# Reading a minibinder interface, side chain by side chain

Let's begin with a phenylalanine. It sits in a loop, next to an arginine, and it is the only aromatic residue in a site otherwise rich in alanine and glycine. The site spans helices, strand and loops on our target, a ketosteroid isomerase-like protein from Actinomycetes.

Here is the target: MSSAEQVVRTYFDALEAQDLATVAAALAEDVVWHQPGANRFSGVQRGATAVGAMIAGMTEISGGSFALTVTAPLLVNDDTVAAHIHFSASRDGATLDQDGIDVLKVTDGKISEVWLFSADQPAEDAFWG

And here is our starting minibinder, 63 residues long: RKFTIEDVYKLAEELLNEGIITKKDVEALKEFFKEFGLEDDSPEIQGVMNFLIDIRALKNKQQ

Predicted starting complex, target first:
Amino acid sequence: MSSAEQVVRTYFDALEAQDLATVAAALAEDVVWHQPGANRFSGVQRGATAVGAMIAGMTEISGGSFALTVTAPLLVNDDTVAAHIHFSASRDGATLDQDGIDVLKVTDGKISEVWLFSADQPAEDAFWG
Amino acid sequence: RKFTIEDVYKLAEELLNEGIITKKDVEALKEFFKEFGLEDDSPEIQGVMNFLIDIRALKNKQQ
């Protein structure tokens, strides 16, 4: 298992366990995170603390129901990892339940940049608002 | 008790003084609240507060 793959596996294991402090510890201090679409969380978040706060916000407004899992073996190209994921949440009687892809770059043993690609962007945008 | 944005900023400053987060982290957190229009009654604030508490606890265990 490559070092990039190990870093990303640690990150996803923590995220699946909703251990957001460990998630943030896996991110570079200056991580750049690209959230797709046109919803309240969309755009570029910079810094491990801001990214952790974003995920904590998603979790809180969904009453703790936000969940993300890796659904296929990680795909590795040098220091870049592609992950097939599934994520779900419930809020205010609405549900989000879809697949996506995270692309994660690893630099110096930390995740340094992330892009999310969502299978149903309109549904995601409507759900987060 | 229900946390406010002021409570978040106070804890963020404590984490900064303890070397757990940086000035850039504090500014990014402020920008996050401003950009998303979060107010004291926004439920996200409770999640953010719990997150900051947890990162301090994690750093303390590593000592």
């Amino acid at each position: 298992m490559s070092s990039a793959e190990q870093v990303v596996r640690t990150y996803f294991d923590a995220l699946e366990a909703q251990d957001l402090a460990t998630v943030a510890a896996a991110l570079a201090e200056d991580v750049v995170w690209h959230q797709p679409g046109a919803n309240r969380f969309s755009g570029v978040q910079r810094g491990a603390t801001a990214v952790g706060a974003m995920i904590a916000g998603m979790t809180e407004i969904s009453g703790g129901s936000f969940a993300l899992t890796v659904t296929a073996p990680l795909l590795v190209n040098d220091d870049t990892v592609a992950a097939h994921i599934h994520f779900s949440a419930s809020r205010d009687g609405a549900t989000l339940d879809q697949d996506g892809i995270d692309v994660l770059k690893v630099t110096d043993g930390k995740i340094s940049e992330v892009w999310l690609f969502s299978a149903d962007q309109p549904a995601e945008d409507a759900f987060w608002g | 008790r229900k946390f406010t944005i002021e409570d978040v900023y106070k804890l963020a400053e404590e984490l900064l003084n303890e070397g757990i987060i940086t000035k850039k982290d504090v500014e990014a957190l402020k920008e996050f609240f401003k950009e998303f229009g979060l107010e004291d009654d926004s439920p996200e604030i409770q999640g953010v507060m719990n997150f900051l508490i947890d990162i301090r606890a994690l750093k303390n265990k590593q000592q």

Every structure and every verdict on binding here is computed, and none is measured. Replacements are always in the binder, and we compare each mutant with the baseline, the best design up to that point.

## 1. Phe32Tyr

With Phe32Tyr, predicted affinity increases sharply. In the binder's second helix, phenylalanine lies against target Ala53 and Met54. Tyrosine keeps that footing and also reaches target Gln45, so a ring with a polar tip seems to suit this border between greasy and polar surface. Binder Phe36 also shifts from target Arg40 toward Ser42 and Gly43, and binder Lys24 meets target Glu29. This mutant becomes the baseline.

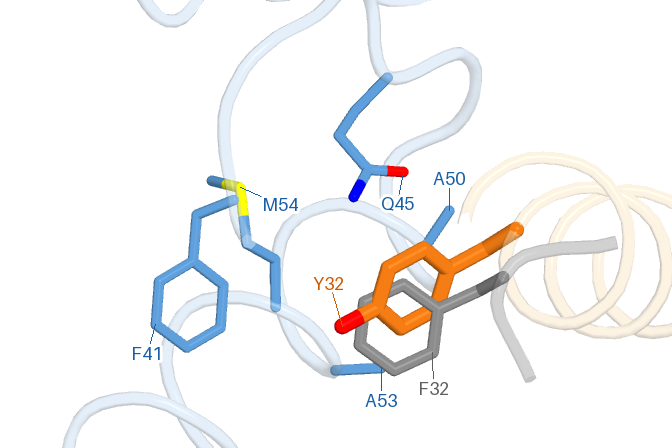
Phe32Tyr near target Gln45, Ala53 and Met54, with the old side chain gray, the new one orange and target residues blue. These views use one predicted model apiece and draw its polar contacts as dashes; the text follows the consensus of the predictions, so the two can differ.

## 2. Glu44Lys

Glu44Lys brings a large decrease in predicted affinity. In the binder's third helix, the glutamate forms a salt bridge with target Arg40 and rests against Phe41, Gly57 and Ile61. The mutant cannot be placed reliably, but facing an arginine with another positive charge is a likely cause. Glutamate stays.

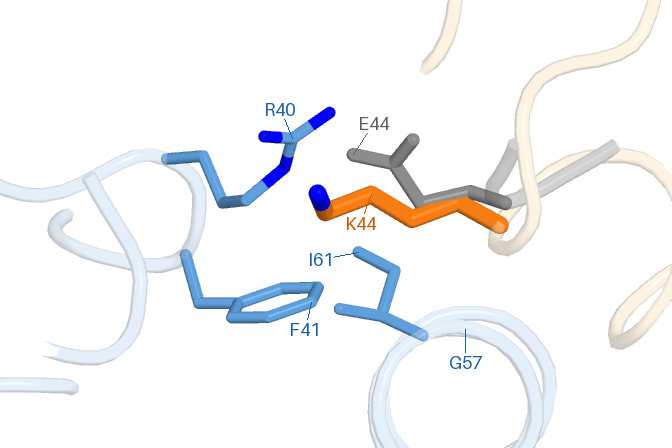
Glu44Lys laid onto the earlier design's pose, with target Arg40, Phe41, Gly57 and Ile61.

## 3. Phe51Ala

Predicted affinity decreases steeply with Phe51Ala. This third-helix ring covers target Leu20, Ala24, Thr49, Gly52, Ala53 and Ala56. Such small side chains leave room for a large one from the binder, and a methyl group presumably cannot fill it. No trustworthy pose emerges, and we keep phenylalanine.

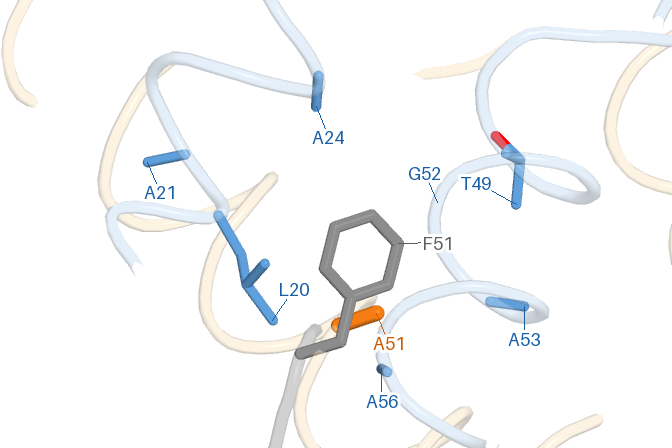
Phe51Ala among target Leu20, Ala24, Thr49, Gly52, Ala53 and Ala56.

## 4. Tyr32Val + Leu58Trp

For Tyr32Val + Leu58Trp, predicted affinity decreases greatly. Valine gives up target Gln45, Ala53 and Met54 and touches Ala50 instead. In the third helix, tryptophan keeps leucine's contact with target Ala21, adds Ala25 and hydrogen-bonds to target Thr22. Neighboring contacts rearrange too. The lost tyrosine ring is the natural suspect, but this pair cannot apportion blame. We take neither replacement.

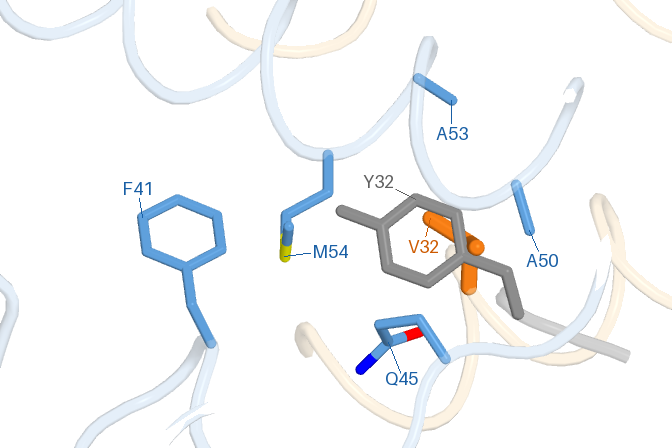
Tyr32Val with target Gln45, Ala50, Ala53 and Met54.

## 5. Leu58Phe

Leu58Phe leaves predicted affinity about the same. The ring extends from target Ala21 to the target's Thr22 and Ala25, while binder Ile55 loses its own contact with that Ala21. Perhaps gain and loss cancel. The baseline keeps leucine.

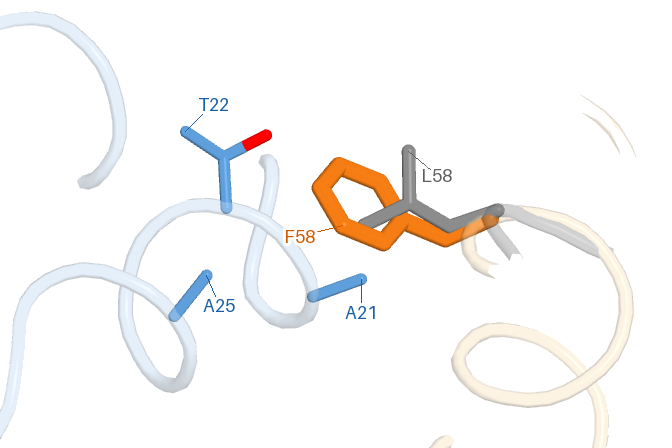
Leu58Phe beside target Ala21, Thr22 and Ala25.

## 6. Phe36Gln

With Phe36Gln, predicted affinity decreases. This second-helix phenylalanine lies along target Phe41, Ser42, Gly43 and Gln45, whereas glutamine only grazes the area. Binder Glu44 also loses touch with target Phe41, and binder Lys24 with target Glu29. A flat ring probably covers this stretch better than a flexible polar chain, so we retain it.

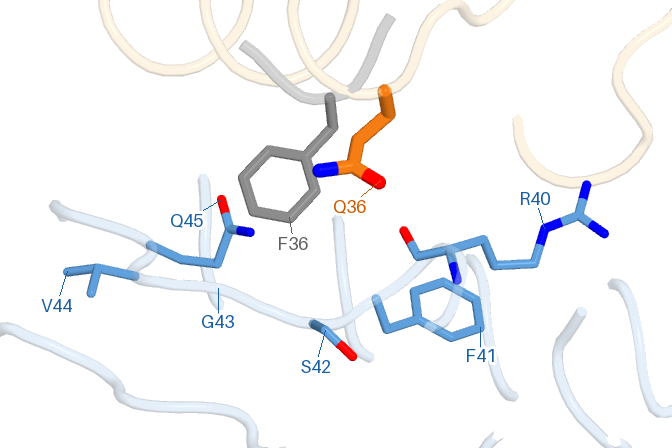
Phe36Gln along the target stretch from Arg40 to Gln45.

## 7. Glu44Gln

Glu44Gln makes predicted affinity decrease sharply, and the model finds no convincing pose. Glutamine has nearly the shape of glutamate but cannot form the salt bridge to target Arg40. Taken with the lysine result, this suggests that the negative charge itself matters. The baseline stands.

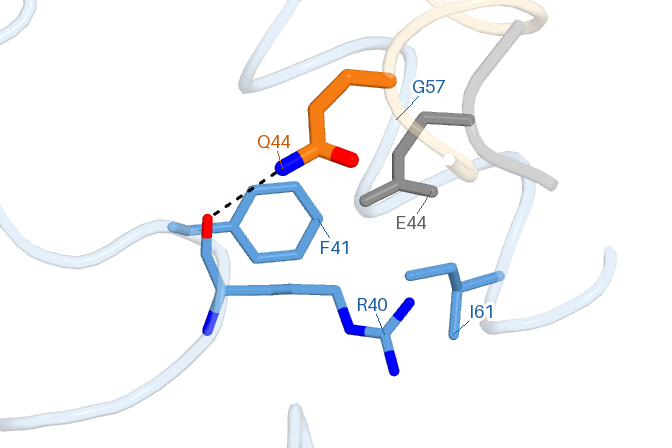
Glu44Gln with target Arg40, Phe41, Gly57 and Ile61.

## 8. Thr22Ser

Predicted affinity increases with Thr22Ser. In this binder loop, threonine and serine both hydrogen-bond to target Glu29. The new contact is elsewhere, between binder Leu29 and target Thr49. Dropping a methyl group may let the binder settle a little differently, though the contacts do not establish that. Serine joins the baseline.

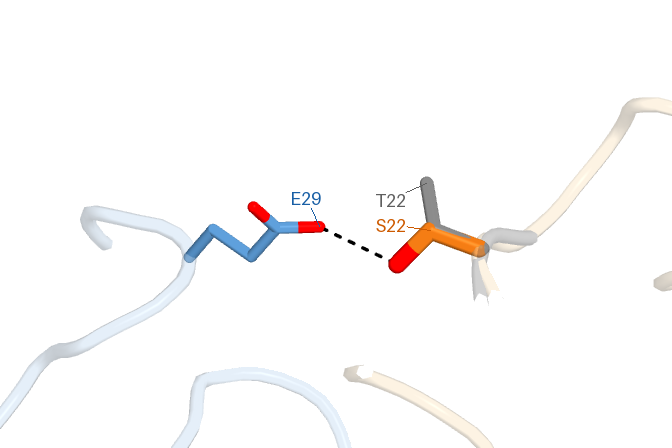
Thr22Ser next to target Glu29.

## 9. Phe36Pro

A large decrease in predicted affinity follows Phe36Pro. We remove the ring that covers target Phe41, Ser42, Gly43 and Gln45, and we put into a helix a residue with no backbone NH to donate. Either could explain why no reliable pose appears. Phenylalanine remains.

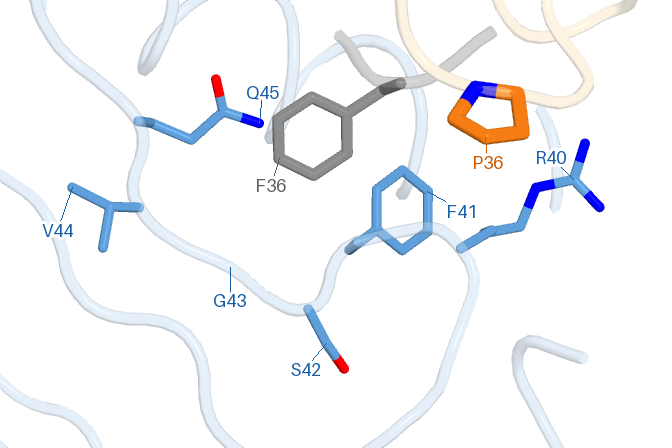
Phe36Pro laid onto the earlier design's pose, beside target Arg40 through Gln45.

## 10. Leu58Tyr

Under Leu58Tyr, predicted affinity is essentially unchanged. Like phenylalanine, tyrosine spreads from target Ala21 onto the target's Thr22 and Ala25, and binder Ile55 again loses its contact. This position appears to tolerate a ring without profiting from it, so leucine stays.

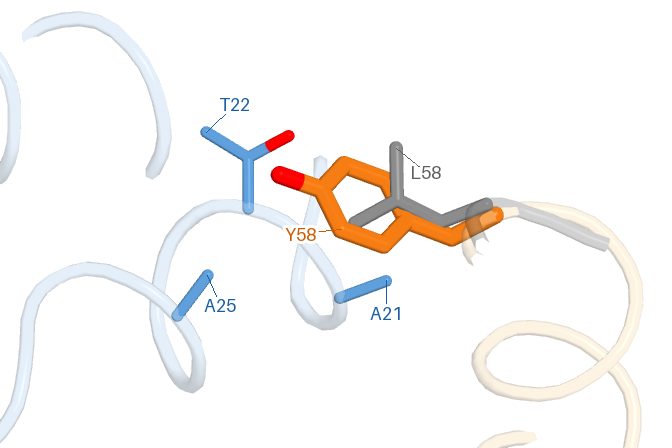
Leu58Tyr beside target Ala21, Thr22 and Ala25.

## 11. Glu35Tyr

With Glu35Tyr, predicted affinity decreases steeply. The glutamate, in the second helix, only brushes target Val44, and the mutant has no dependable pose. So faint a contact does not explain the loss. We keep glutamate.

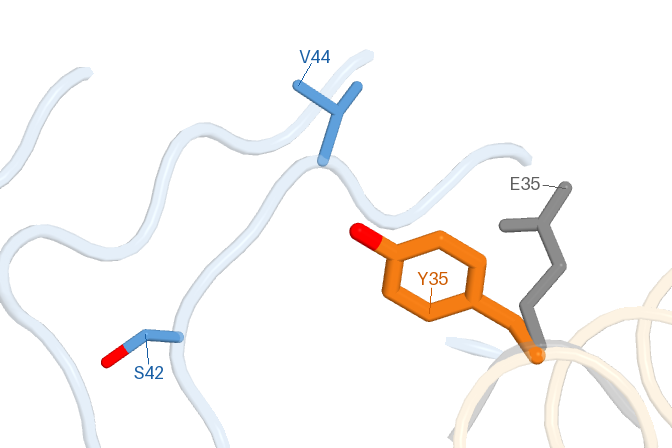
Glu35Tyr laid onto the earlier design's pose, near target Ser42 and Val44.

## 12. Phe36Arg

Phe36Arg causes a decrease in predicted affinity. Arginine hydrogen-bonds to the backbone of target Ser42 but gives up the ring's broad coverage. Binder Lys24, Leu29 and Glu44 also lose touch with target Glu29, Thr49 and Phe41, respectively. The hydrogen bond apparently cannot repay all that packing, and the baseline holds.

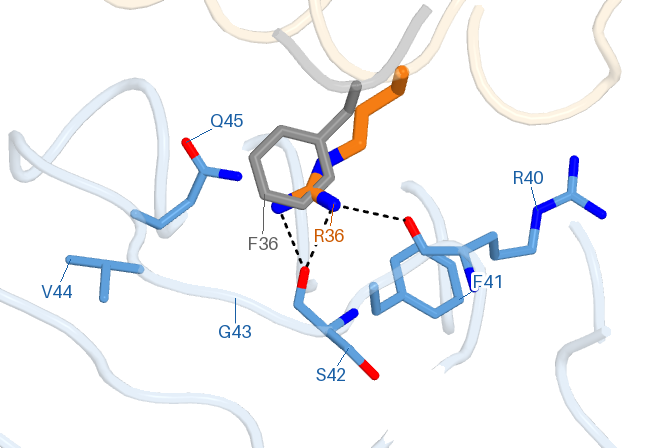
Phe36Arg along target Arg40 through Gln45, including Ser42.

## 13. Asp25Ala + Ala28Glu

For Asp25Ala + Ala28Glu, predicted affinity increases. Both sit in the second helix. The aspartate touches and hydrogen-bonds to target Thr49, but it also puts a negative charge close to target Glu29. Alanine hardly reaches either. At binder position 28, glutamate turns a glancing approach into real contact with target Arg46, whose charge complements its own.

Binder Lys24 and Leu29 lose their contacts, yet the pair comes out ahead. Less repulsion, the arginine contact or both may be responsible. We carry both replacements forward.

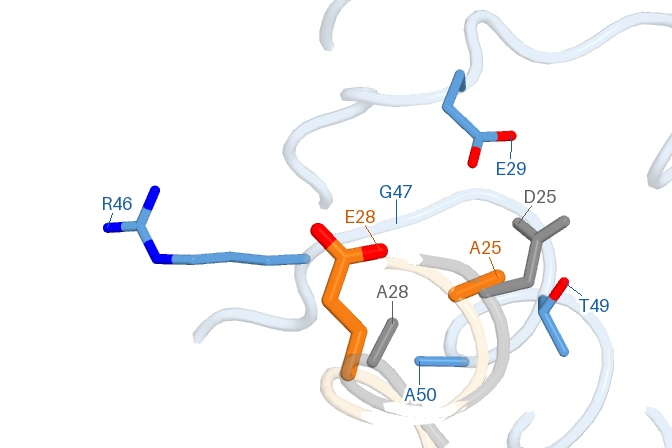
Asp25Ala + Ala28Glu with target Glu29, Arg46 and Thr49.

## 14. Ile55Leu

Predicted affinity holds steady with Ile55Leu. Either isomer, projecting from the third helix, rests against target Ala21, which suggests that the exact branching matters little here. We stay with isoleucine.

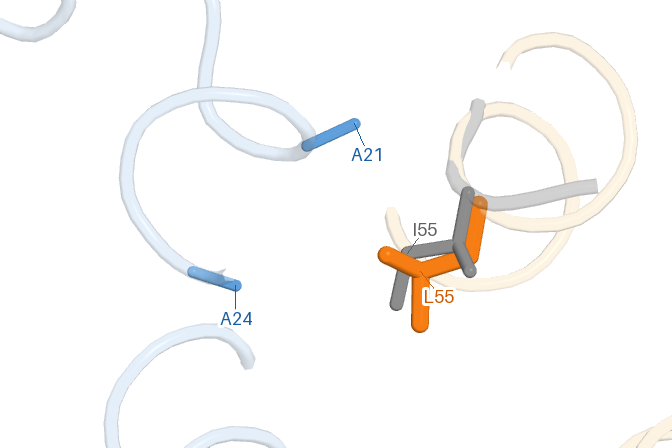
Ile55Leu near target Ala21 and Ala24.

## 15. Asp54Ile

Asp54Ile produces a large decrease in predicted affinity. This third-helix aspartate merely skims target Ala21, so a greasy side chain might look harmless. Yet the mutant cannot be placed with confidence, and the contacts offer no explanation. Aspartate is retained.

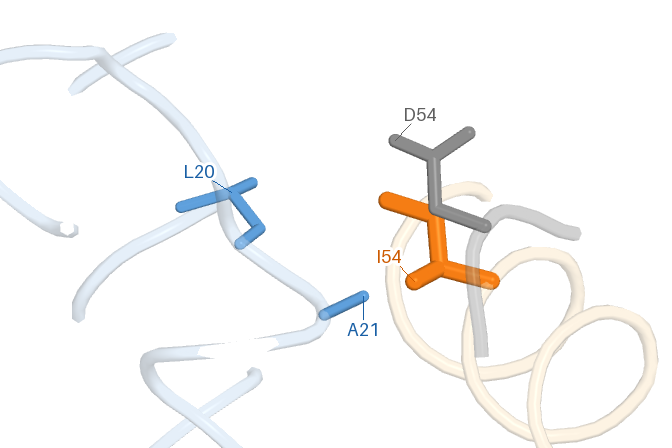
Asp54Ile near target Leu20 and Ala21.

## 16. Ile21Met

With Ile21Met, predicted affinity decreases. From its binder loop, isoleucine scarcely reaches target Thr49, while methionine makes proper contact. That gain cannot account for the result. Perhaps isoleucine supports the binder's own fold better, and it stays in the baseline.

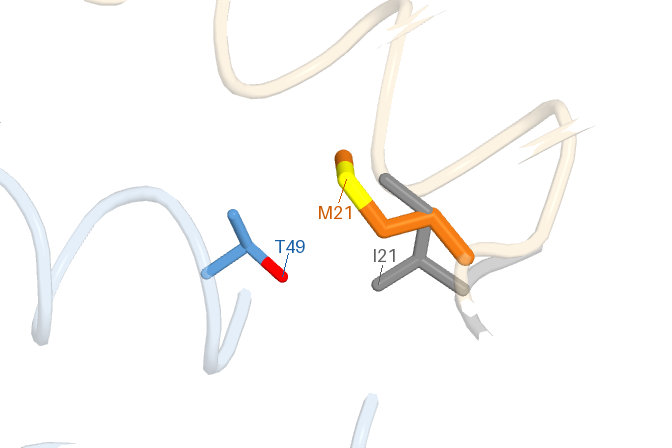
Ile21Met beside target Thr49.

## 17. Ala25Val

Predicted affinity decreases greatly with Ala25Val, and the pose becomes uncertain. Alanine sits lightly by target Glu29 and Thr49. Since aspartate fits here in earlier designs, size alone is an unlikely cause. Valine branches right beside the backbone, which may crowd the interface or strain the helix. We keep alanine.

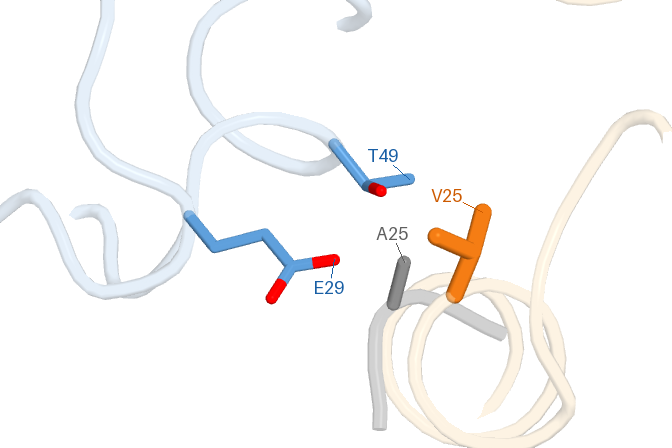
Ala25Val with target Glu29 and Thr49.

## 18. Ala25Asp + Phe36Ser

For Ala25Asp + Phe36Ser, predicted affinity decreases. Aspartate regains contact with target Thr49 but again brings like charge near target Glu29. Serine abandons the ring's surface on target Phe41, Ser42, Gly43 and Gln45, and just brushes Arg40. Both changes are plausible liabilities, and we cannot separate them. Neither is kept.

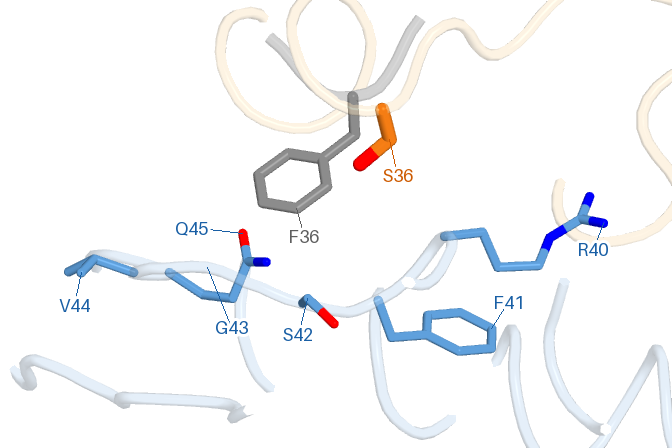
Phe36Ser by the target stretch from Arg40 to Gln45.

## What this target asks of a binder

The best design is mutant 13, carrying Thr22Ser + Asp25Ala + Ala28Glu + Phe32Tyr. Its predicted affinity is far above that of the start, and its interface is modelled with confidence.

Here is its sequence: RKFTIEDVYKLAEELLNEGIISKKAVEELKEYFKEFGLEDDSPEIQGVMNFLIDIRALKNKQQ

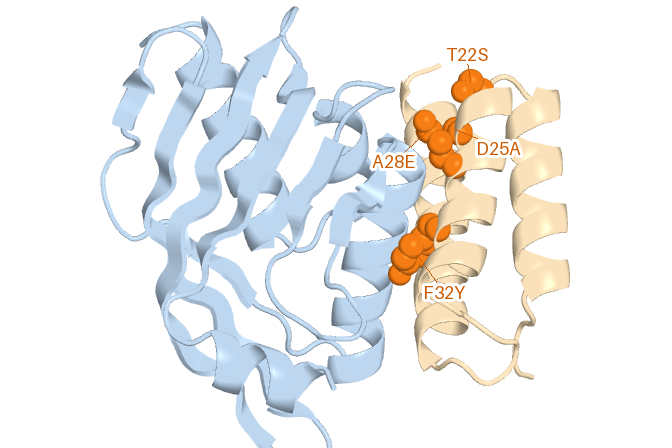
The final complex, with the target pale blue, the binder pale orange and side chains that differ from the start as orange spheres.

The predictions favor an interface carried by aromatic rings and a well-placed negative charge. Binder Phe51 covers the small residues on the target's helices, Phe36 lies along target Phe41 to Gly43, and Tyr32 spans target Met54 and Gln45. Binder Glu44 supplies the charge opposite target Arg40, where even a neutral look-alike fares badly.

Near target Glu29, they favor serine at binder position 22 for its hydrogen bond. They also favor alanine at 25 together with glutamate at 28, facing target Arg46, although that gain belongs to the pair. Binder positions 55 and 58, by target Ala21, accept the similar or larger hydrophobic side chains tried singly, without benefit.

The predictions discourage shrinking the rings or trading them for polar chains, neutralizing or reversing binder Glu44, and putting proline at 36 or valine at 25. They also counsel care with binder Ile21, Glu35 and Asp54: a residue that hardly touches the target is not necessarily free to change.